# Reshaping a nanobody against a staphylococcal Cna B-type protein

The target is a Cna B-type domain-containing protein from Staphylococcus aureus, possibly just one domain of it.

Target sequence: TTDINGTTITNKYTPRETAATVTKNWDDNNNQDGKRPTEIKVELYQDGKSTGKTAILNESNNWTHTWTGLDEKAKGQQVKYTVDELTKVNCYTTHVDNNDMGNLIVTNKYTPEKPNKPIYPENPKD

The site spans neighboring strands and loops, rich in threonine and asparagine, with several acidic residues. The binder is a nanobody.

Starting sequence: QVQLQESGGGLVQAGGSLRLSCAASGSISSFTLAGWYRQAPGKQREFVAISPNGETYYAGSVKGRFTISRDNAKNTVYLQMNSLEPEDTAVYYCNVNVRGKNYWGQGTQVTVSA

Co-folded model of the target and the binder:
Amino acid sequence: TTDINGTTITNKYTPRETAATVTKNWDDNNNQDGKRPTEIKVELYQDGKSTGKTAILNESNNWTHTWTGLDEKAKGQQVKYTVDELTKVNCYTTHVDNNDMGNLIVTNKYTPEKPNKPIYPENPKD
Amino acid sequence: QVQLQESGGGLVQAGGSLRLSCAASGSISSFTLAGWYRQAPGKQREFVAISPNGETYYAGSVKGRFTISRDNAKNTVYLQMNSLEPEDTAVYYCNVNVRGKNYWGQGTQVTVSA
């Protein structure tokens, strides 16, 4: 048998592993209303079921996390990894792009019930 | 706005090597994530190599054979592909994520003959 991962001899068959990366996107006009939390928590799902694997995204990790050592296939089928946001962020609507597991994107768009700064501000500008 | 252009694909014999390049235009001095993906006929697109925050991770099928790298001065992401196998035949796509915005190249064909 051949070691398909380089120079190290391994078992005749090693199940292939993969990785999934999540990035947080804030669609809030650069936090103009100051409502953005300092962190949020996400959870990784495998074919729609919780894996129990979570991550905290914040400024110190550039709002990004990668899970490694994940099964590439289950029962002969390509595994689909997705994420969901566990943190409820007031005044935001959450959208998740789960199309590519190497590039999962959680977007929170600022959508307050009533804007704090309406089109007609309390002190109209000259 | 980032535009990506892949190059370096082609036909190669099994056991050979290719180096793919992905030239980016626009202001890209800091990617959150850069990566290479591939799609074979009749299959879903799969990640090949990703580089979040300068780290590198590989799909198990290519680990030890492929290397992702960057040249920030040239705004270019590379994929060095060694020990190519017929199963590596696919259209290879470059992807970058800039502050949560996702950009894809048009793809470059890699064909590995037995």

Numbering runs sequentially along each chain rather than by an antibody scheme. Residues belong to the binder unless marked as the target's. Each design modifies the incumbent, the best so far, and its changes carry forward only if it beats that incumbent. All structures and binding effects here are computed, not measured, and may be mistaken.

## Design 1

What does N95→S do in CDR3?

Prediction: Binding is about unchanged. Serine, like asparagine, hydrogen-bonds to target N103, so a smaller neutral partner seems sufficient. N95 stays.

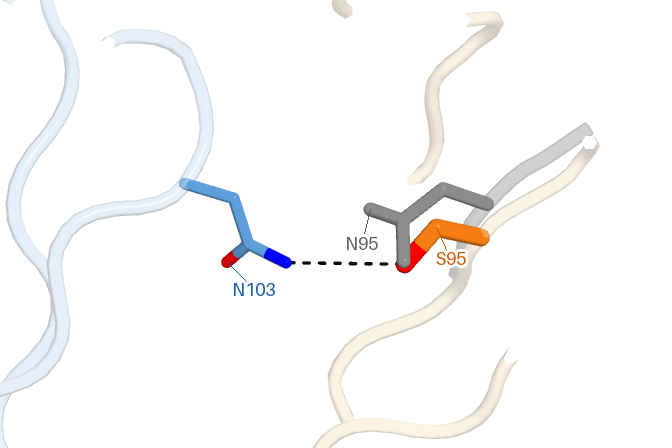
N95→S beside target N103, with the old side chain gray, the new one orange and target residues blue. In every panel, a dashed line is a polar contact in that particular model; the discussion ignores those that don't recur across predictions.

## Design 2

How does P52→L fare in CDR2?

Prediction: It underperforms badly in silico. Proline only grazes target T21, T64 and T66, and with leucine no reliable complex emerges. Added bulk or lost backbone rigidity may be responsible.

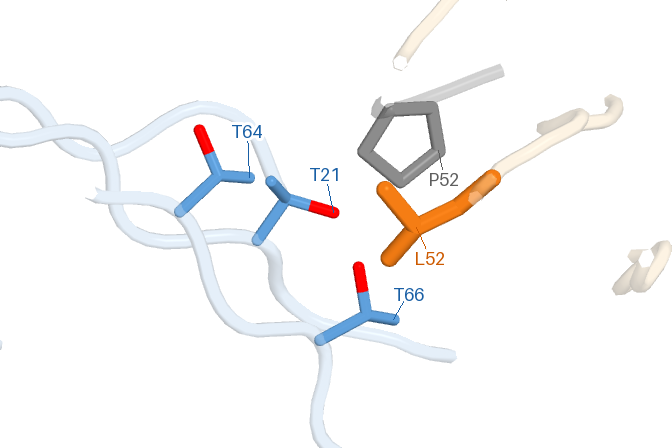
P52→L with target T21, T64 and T66.

## Design 3

What follows from N53→S and Y57→S in CDR2, with R99→H in CDR3?

Prediction: Binding is greatly impaired, and the pose becomes uncertain. N53 hydrogen-bonds to target N62 and the N61 backbone, Y57 rests against target T66 and T68, and R99 skims target N25. Serines may fall short of these partners, but no single change can be blamed.

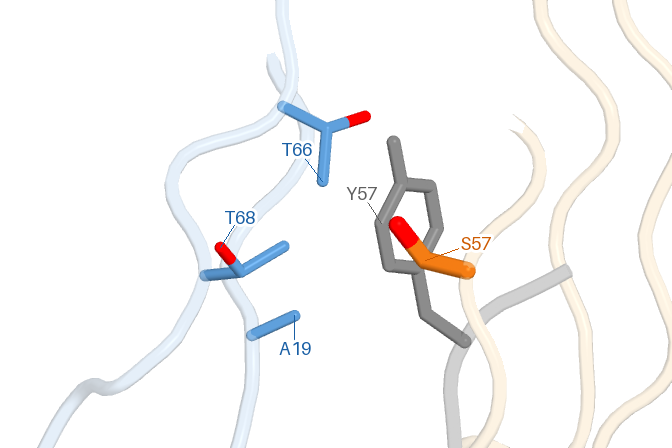
Y57→S with target A19, T66 and T68.

## Design 4

What about T32→N in CDR1, P52→R in CDR2 and G100→Y in CDR3?

Prediction: The design falls far behind in silico, with no dependable pose. All the original residues make only glancing contact, G100 with target N25 and I105, so lost contacts explain little. Larger replacements might crowd the interface.

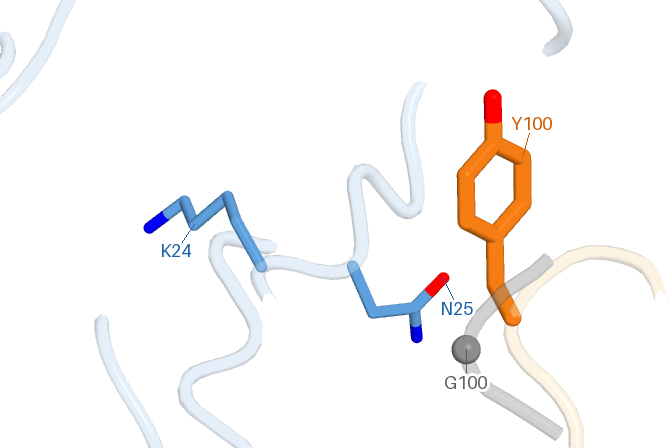
G100→Y laid onto the incumbent's pose, near target K24 and N25.

## Design 5

How does N95→D compare?

Prediction: It sharply impairs binding, leaving the complex ill-defined. Aspartate resembles asparagine in shape but is charged and cannot donate a side-chain hydrogen bond. Since serine is tolerated, the spot facing target N103 probably prefers a neutral donor.

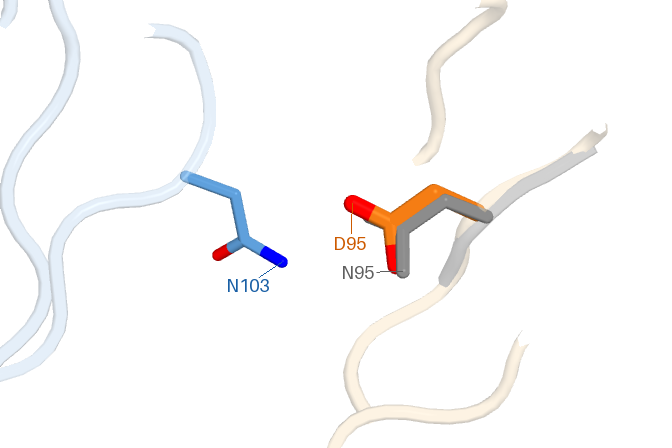
N95→D laid onto the incumbent's pose, beside target N103.

## Design 6

What does P52→R do alone?

Prediction: It underperforms heavily in silico, without a credible pose. Like leucine, arginine may fit poorly where proline brushes the target's threonines. This change alone could account for design 4.

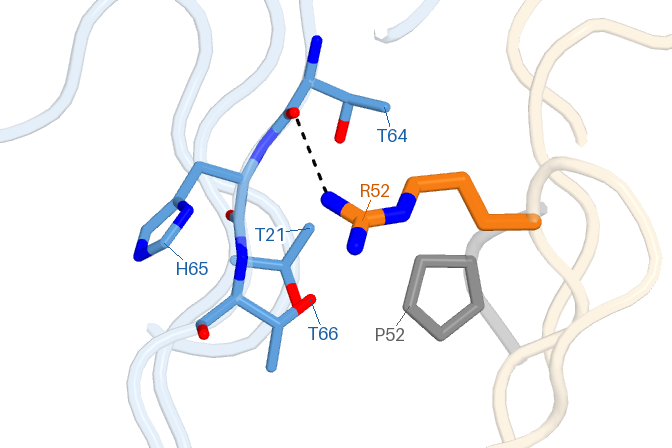
P52→R with target T21, T64, H65 and T66.

## Design 7

What happens with I50→Y and Y57→H in CDR2, plus G100→D?

Prediction: Binding suffers greatly, and the binder cannot be placed reliably. Tyrosine may be too large where I50 meets target G102, histidine offers target T66 and T68 a smaller ring, and aspartate brings charge near target N25. Their effects cannot be separated.

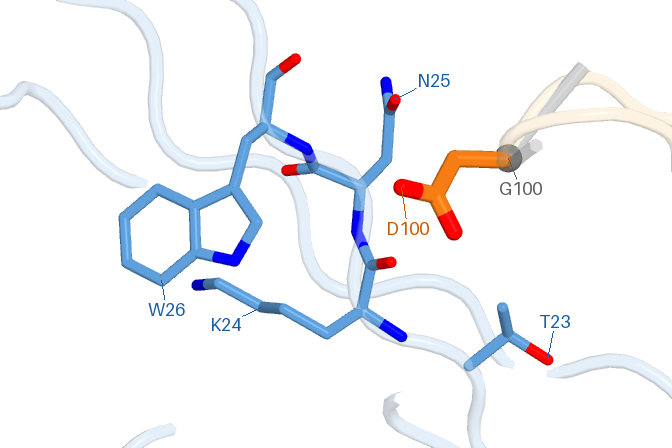
G100→D laid onto the incumbent's pose, near target T23, K24, N25 and W26.

## Design 8

What is the effect of N102→E in CDR3?

Prediction: It severely impairs binding. Glutamate still touches target I105, but loses asparagine's hydrogen bond to target N103 and sits close to target D97 and D100. Repulsion between the acids is the likely cost.

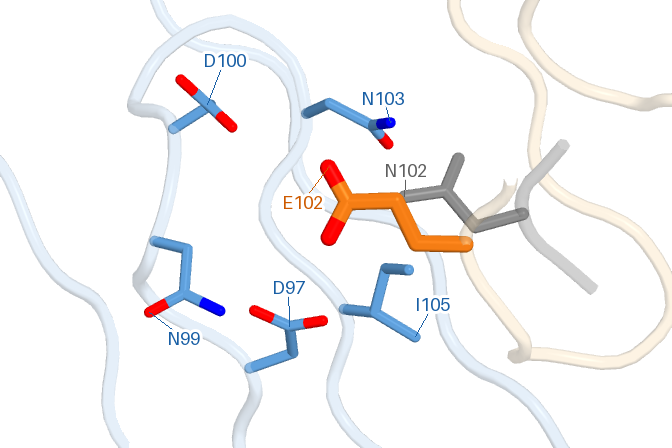
N102→E with target D97, D100, N103 and I105.

## Design 9

How do I50→N, R99→A and N102→R work together?

Prediction: They improve binding, and all three enter the new incumbent. Where isoleucine merely leans on target G102, N50 hydrogen-bonds to that residue's backbone and to target T21. R102 forms a salt bridge with target D97, bonds to the target N103 backbone and lies against target I105. A99, like arginine, hardly reaches target N25, while P52 settles against target T21. Better polar and charge matching is plausible, though this design cannot apportion credit.

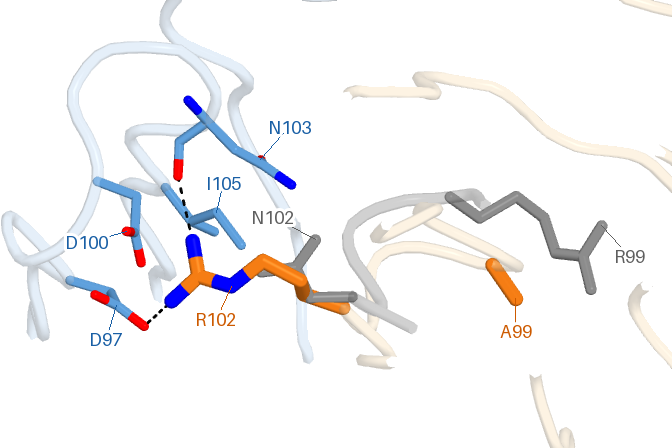
N102→R and R99→A with target D97, D100, N103 and I105.

## Design 10

What comes of Y57→K and A59→G in CDR2, with N97→K in CDR3?

Prediction: The design underperforms by a wide margin in silico, and its pose is unresolved. It gives up the ring covering target A19, T66 and T68, and the asparagine now bonded to target N103. A59 only skims target E17, T18 and E72. Any of these changes could contribute.

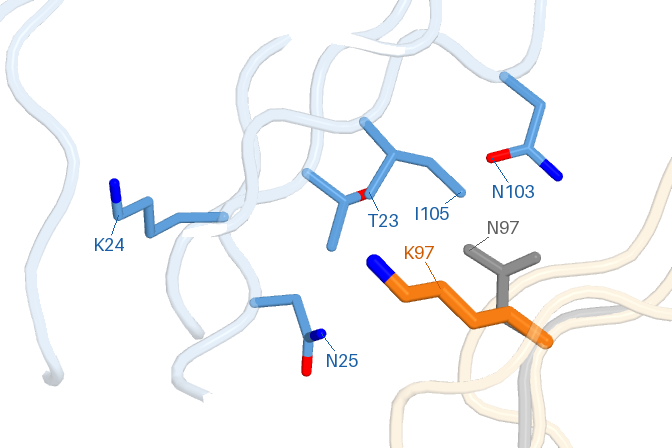
N97→K laid onto the incumbent's pose, near target T23, N25, N103 and I105.

## Design 11

What if P52→L accompanies E55→K in CDR2 and G100→N?

Prediction: Binding is impaired, though a pose survives. Position 52 trades target T21 for T64, N53 gains a hydrogen bond to target T64, and N100 moves against target N25. Position 55 makes no lasting contact either way. Design 2 makes leucine a suspect, without settling the matter.

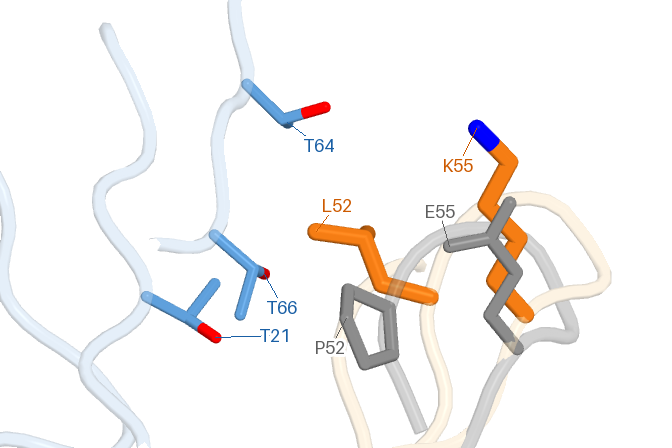
P52→L and E55→K with target T21, T64 and T66.

## Design 12

What does N97→Q do?

Prediction: Binding stays roughly level. The longer amide keeps the hydrogen bond to target N103, adds another to target T23 and touches target I105. Extra contacts bring no clear gain, and N97 remains.

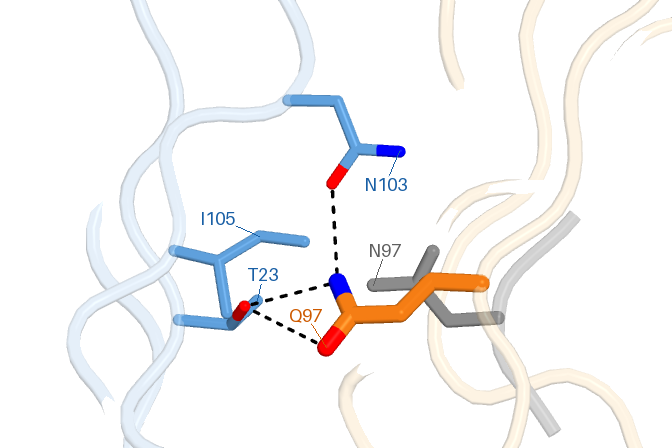
N97→Q with target T23, N103 and I105.

## Design 13

How does Y57→E fare?

Prediction: It greatly impairs binding. Tyrosine spreads across target A19, T66 and T68, whereas glutamate reaches only T66. The methyl groups of this patch probably suit a broad ring better than a carboxylate.

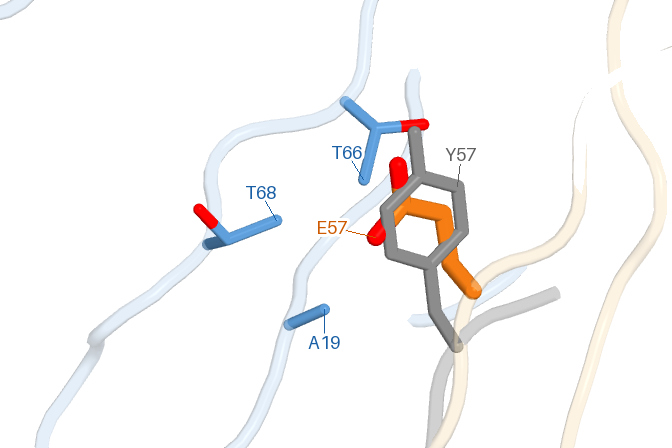
Y57→E with target A19, T66 and T68.

## Design 14

What happens when N50→I restores the starting residue?

Prediction: The reversion underperforms sharply in silico. Isoleucine cannot form asparagine's hydrogen bonds and only grazes target T21 and G102. Framework Y37 also loses its hold on target G102. This supports a real contribution from N50 in design 9.

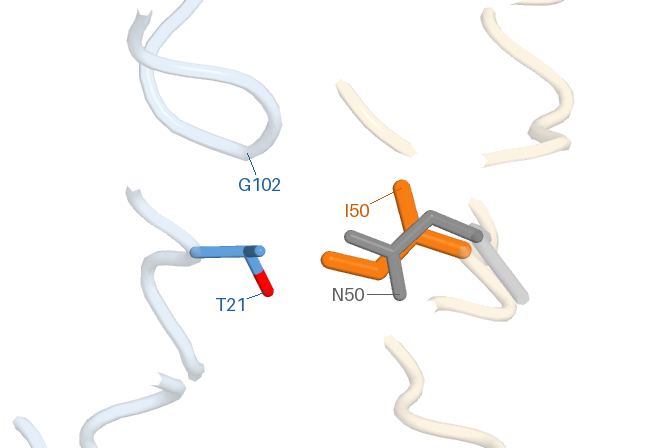
N50→I with target T21 and G102.

## Design 15

What does G100→Q bring?

Prediction: It improves binding and joins the incumbent. Glycine hardly meets target N25. Glutamine lies against it, bonds to it through its own backbone, and also hydrogen-bonds to the target W26 backbone. A long, neutral amide seems well suited to reaching this strand.

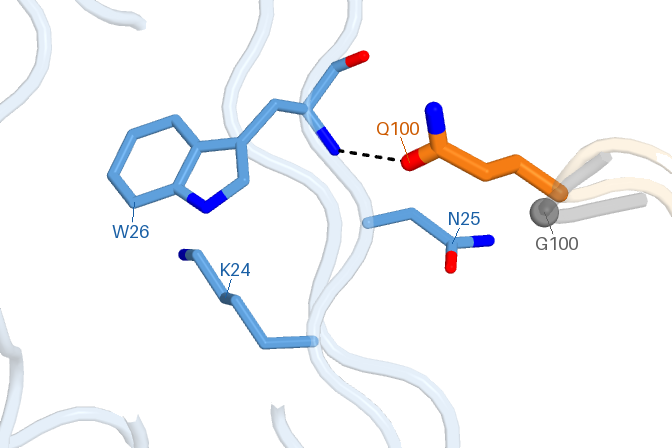
G100→Q with target K24, N25 and W26.

## Design 16

How do P52→R, Q100→N and R102→L combine?

Prediction: Binding is heavily impaired, with no trustworthy pose. Asparagine shortens the reach toward target W26, and leucine cannot form a salt bridge with target D97. However, P52→R is damaging alone in design 6, so the other changes cannot be judged here.

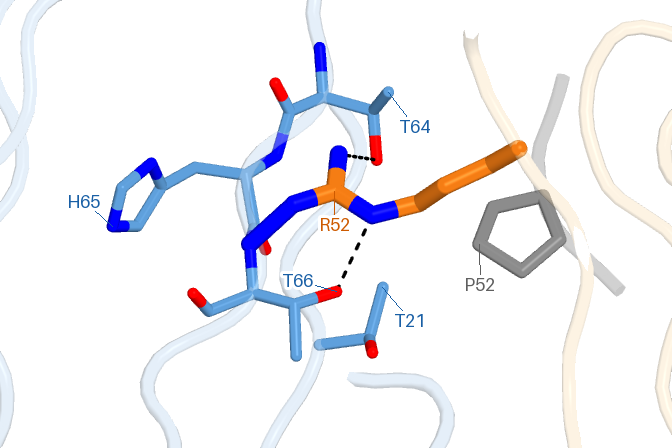
P52→R with target T21, T64, H65 and T66.

## Design 17

What about L33→Y in CDR1?

Prediction: It underperforms in silico. Tyrosine stays against target N103 and gains a hydrogen bond to the target G102 backbone, but loses leucine's contact with target T21. Framework G60 also loses its backbone bond to target E72, suggesting that the larger ring disturbs the fit.

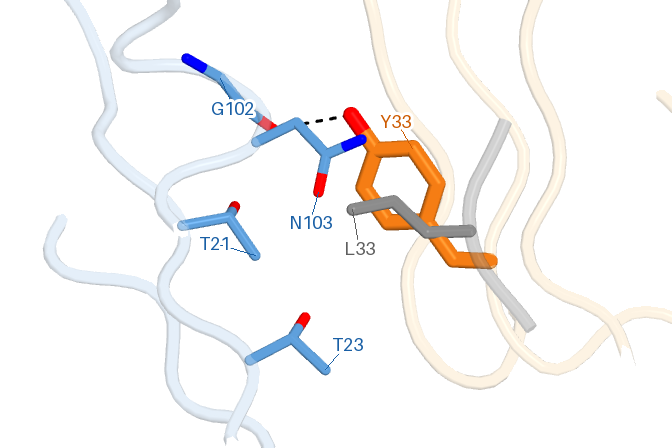
L33→Y with target T21, T23, G102 and N103.

## Design 18

What results from A59→S, N97→Y and R102→K?

Prediction: Binding is much the same, so the incumbent stands. K102 forms salt bridges with target D97 and D100. Y97 exchanges the bond to target N103 for one to N25 and rests against target T23 and I105, while S59 remains peripheral. N95 gains a bond to target N103, but Q100 loses its backbone bond to target N25, and framework E46 approaches the like-charged target E72. Gains and losses may cancel.

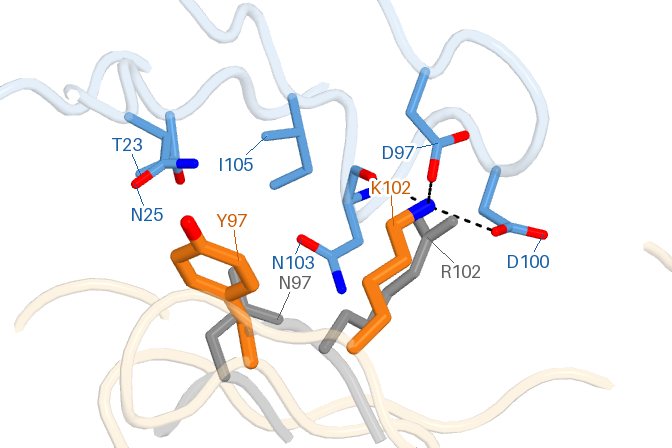
R102→K and N97→Y with target T23, N25, D97, D100, N103 and I105.

## Design 19

What does N50→R do?

Prediction: It impairs binding severely. Arginine keeps hydrogen bonds to target T21 and the G102 backbone, and adds the target A19 backbone. Yet the pose shifts, and Y37 loses its bonds to the backbone of target G102 and N103. The side chain is probably too long for this space.

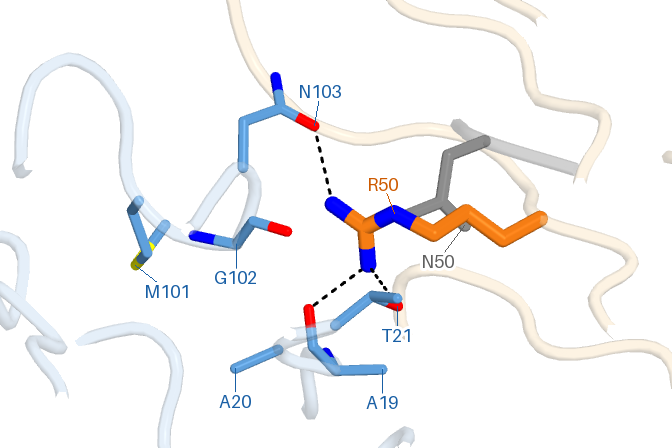
N50→R with target A19, T21, G102 and N103.

## What this target wants

The overall best is design 15, carrying I50→N, R99→A, G100→Q and N102→R. It far outperforms the start in silico, with a confidently modelled interface.

Final sequence: QVQLQESGGGLVQAGGSLRLSCAASGSISSFTLAGWYRQAPGKQREFVANSPNGETYYAGSVKGRFTISRDNAKNTVYLQMNSLEPEDTAVYYCNVNVAQKRYWGQGTQVTVSA

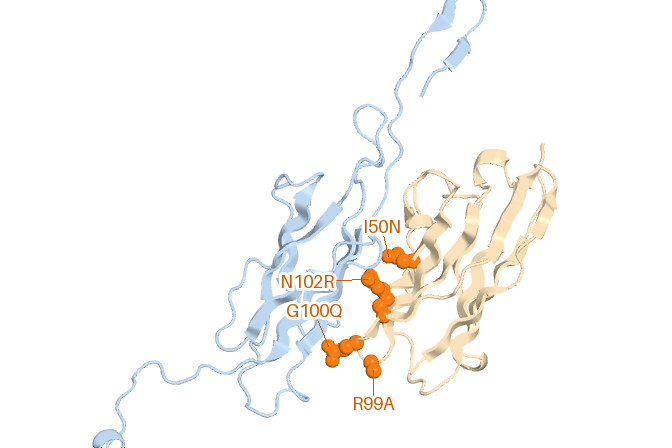
The final complex, with the target pale blue, the binder pale orange and side chains that differ from the start as orange spheres.

The predictions favor a compact polar residue at 50, bonding to target T21 and G102, and glutamine at 100, reaching target N25 and W26. They favor a positive side chain at 102 facing target D97, tyrosine at 57 over target A19, T66 and T68, and leucine at 33 and proline at 52 against target T21. Position 95 accepts asparagine or serine, and 97 has some latitude.

Framework Y37, R45, F47 and W104, never varied, hold the target loop from D100 to N103, while N53 bonds to target N62.

The predictions disfavor acids at 57, 95 and 102, larger residues at 33 and 52, and isoleucine or arginine at 50. A new hydrogen bond appears worthwhile only when the surrounding interface stays in place.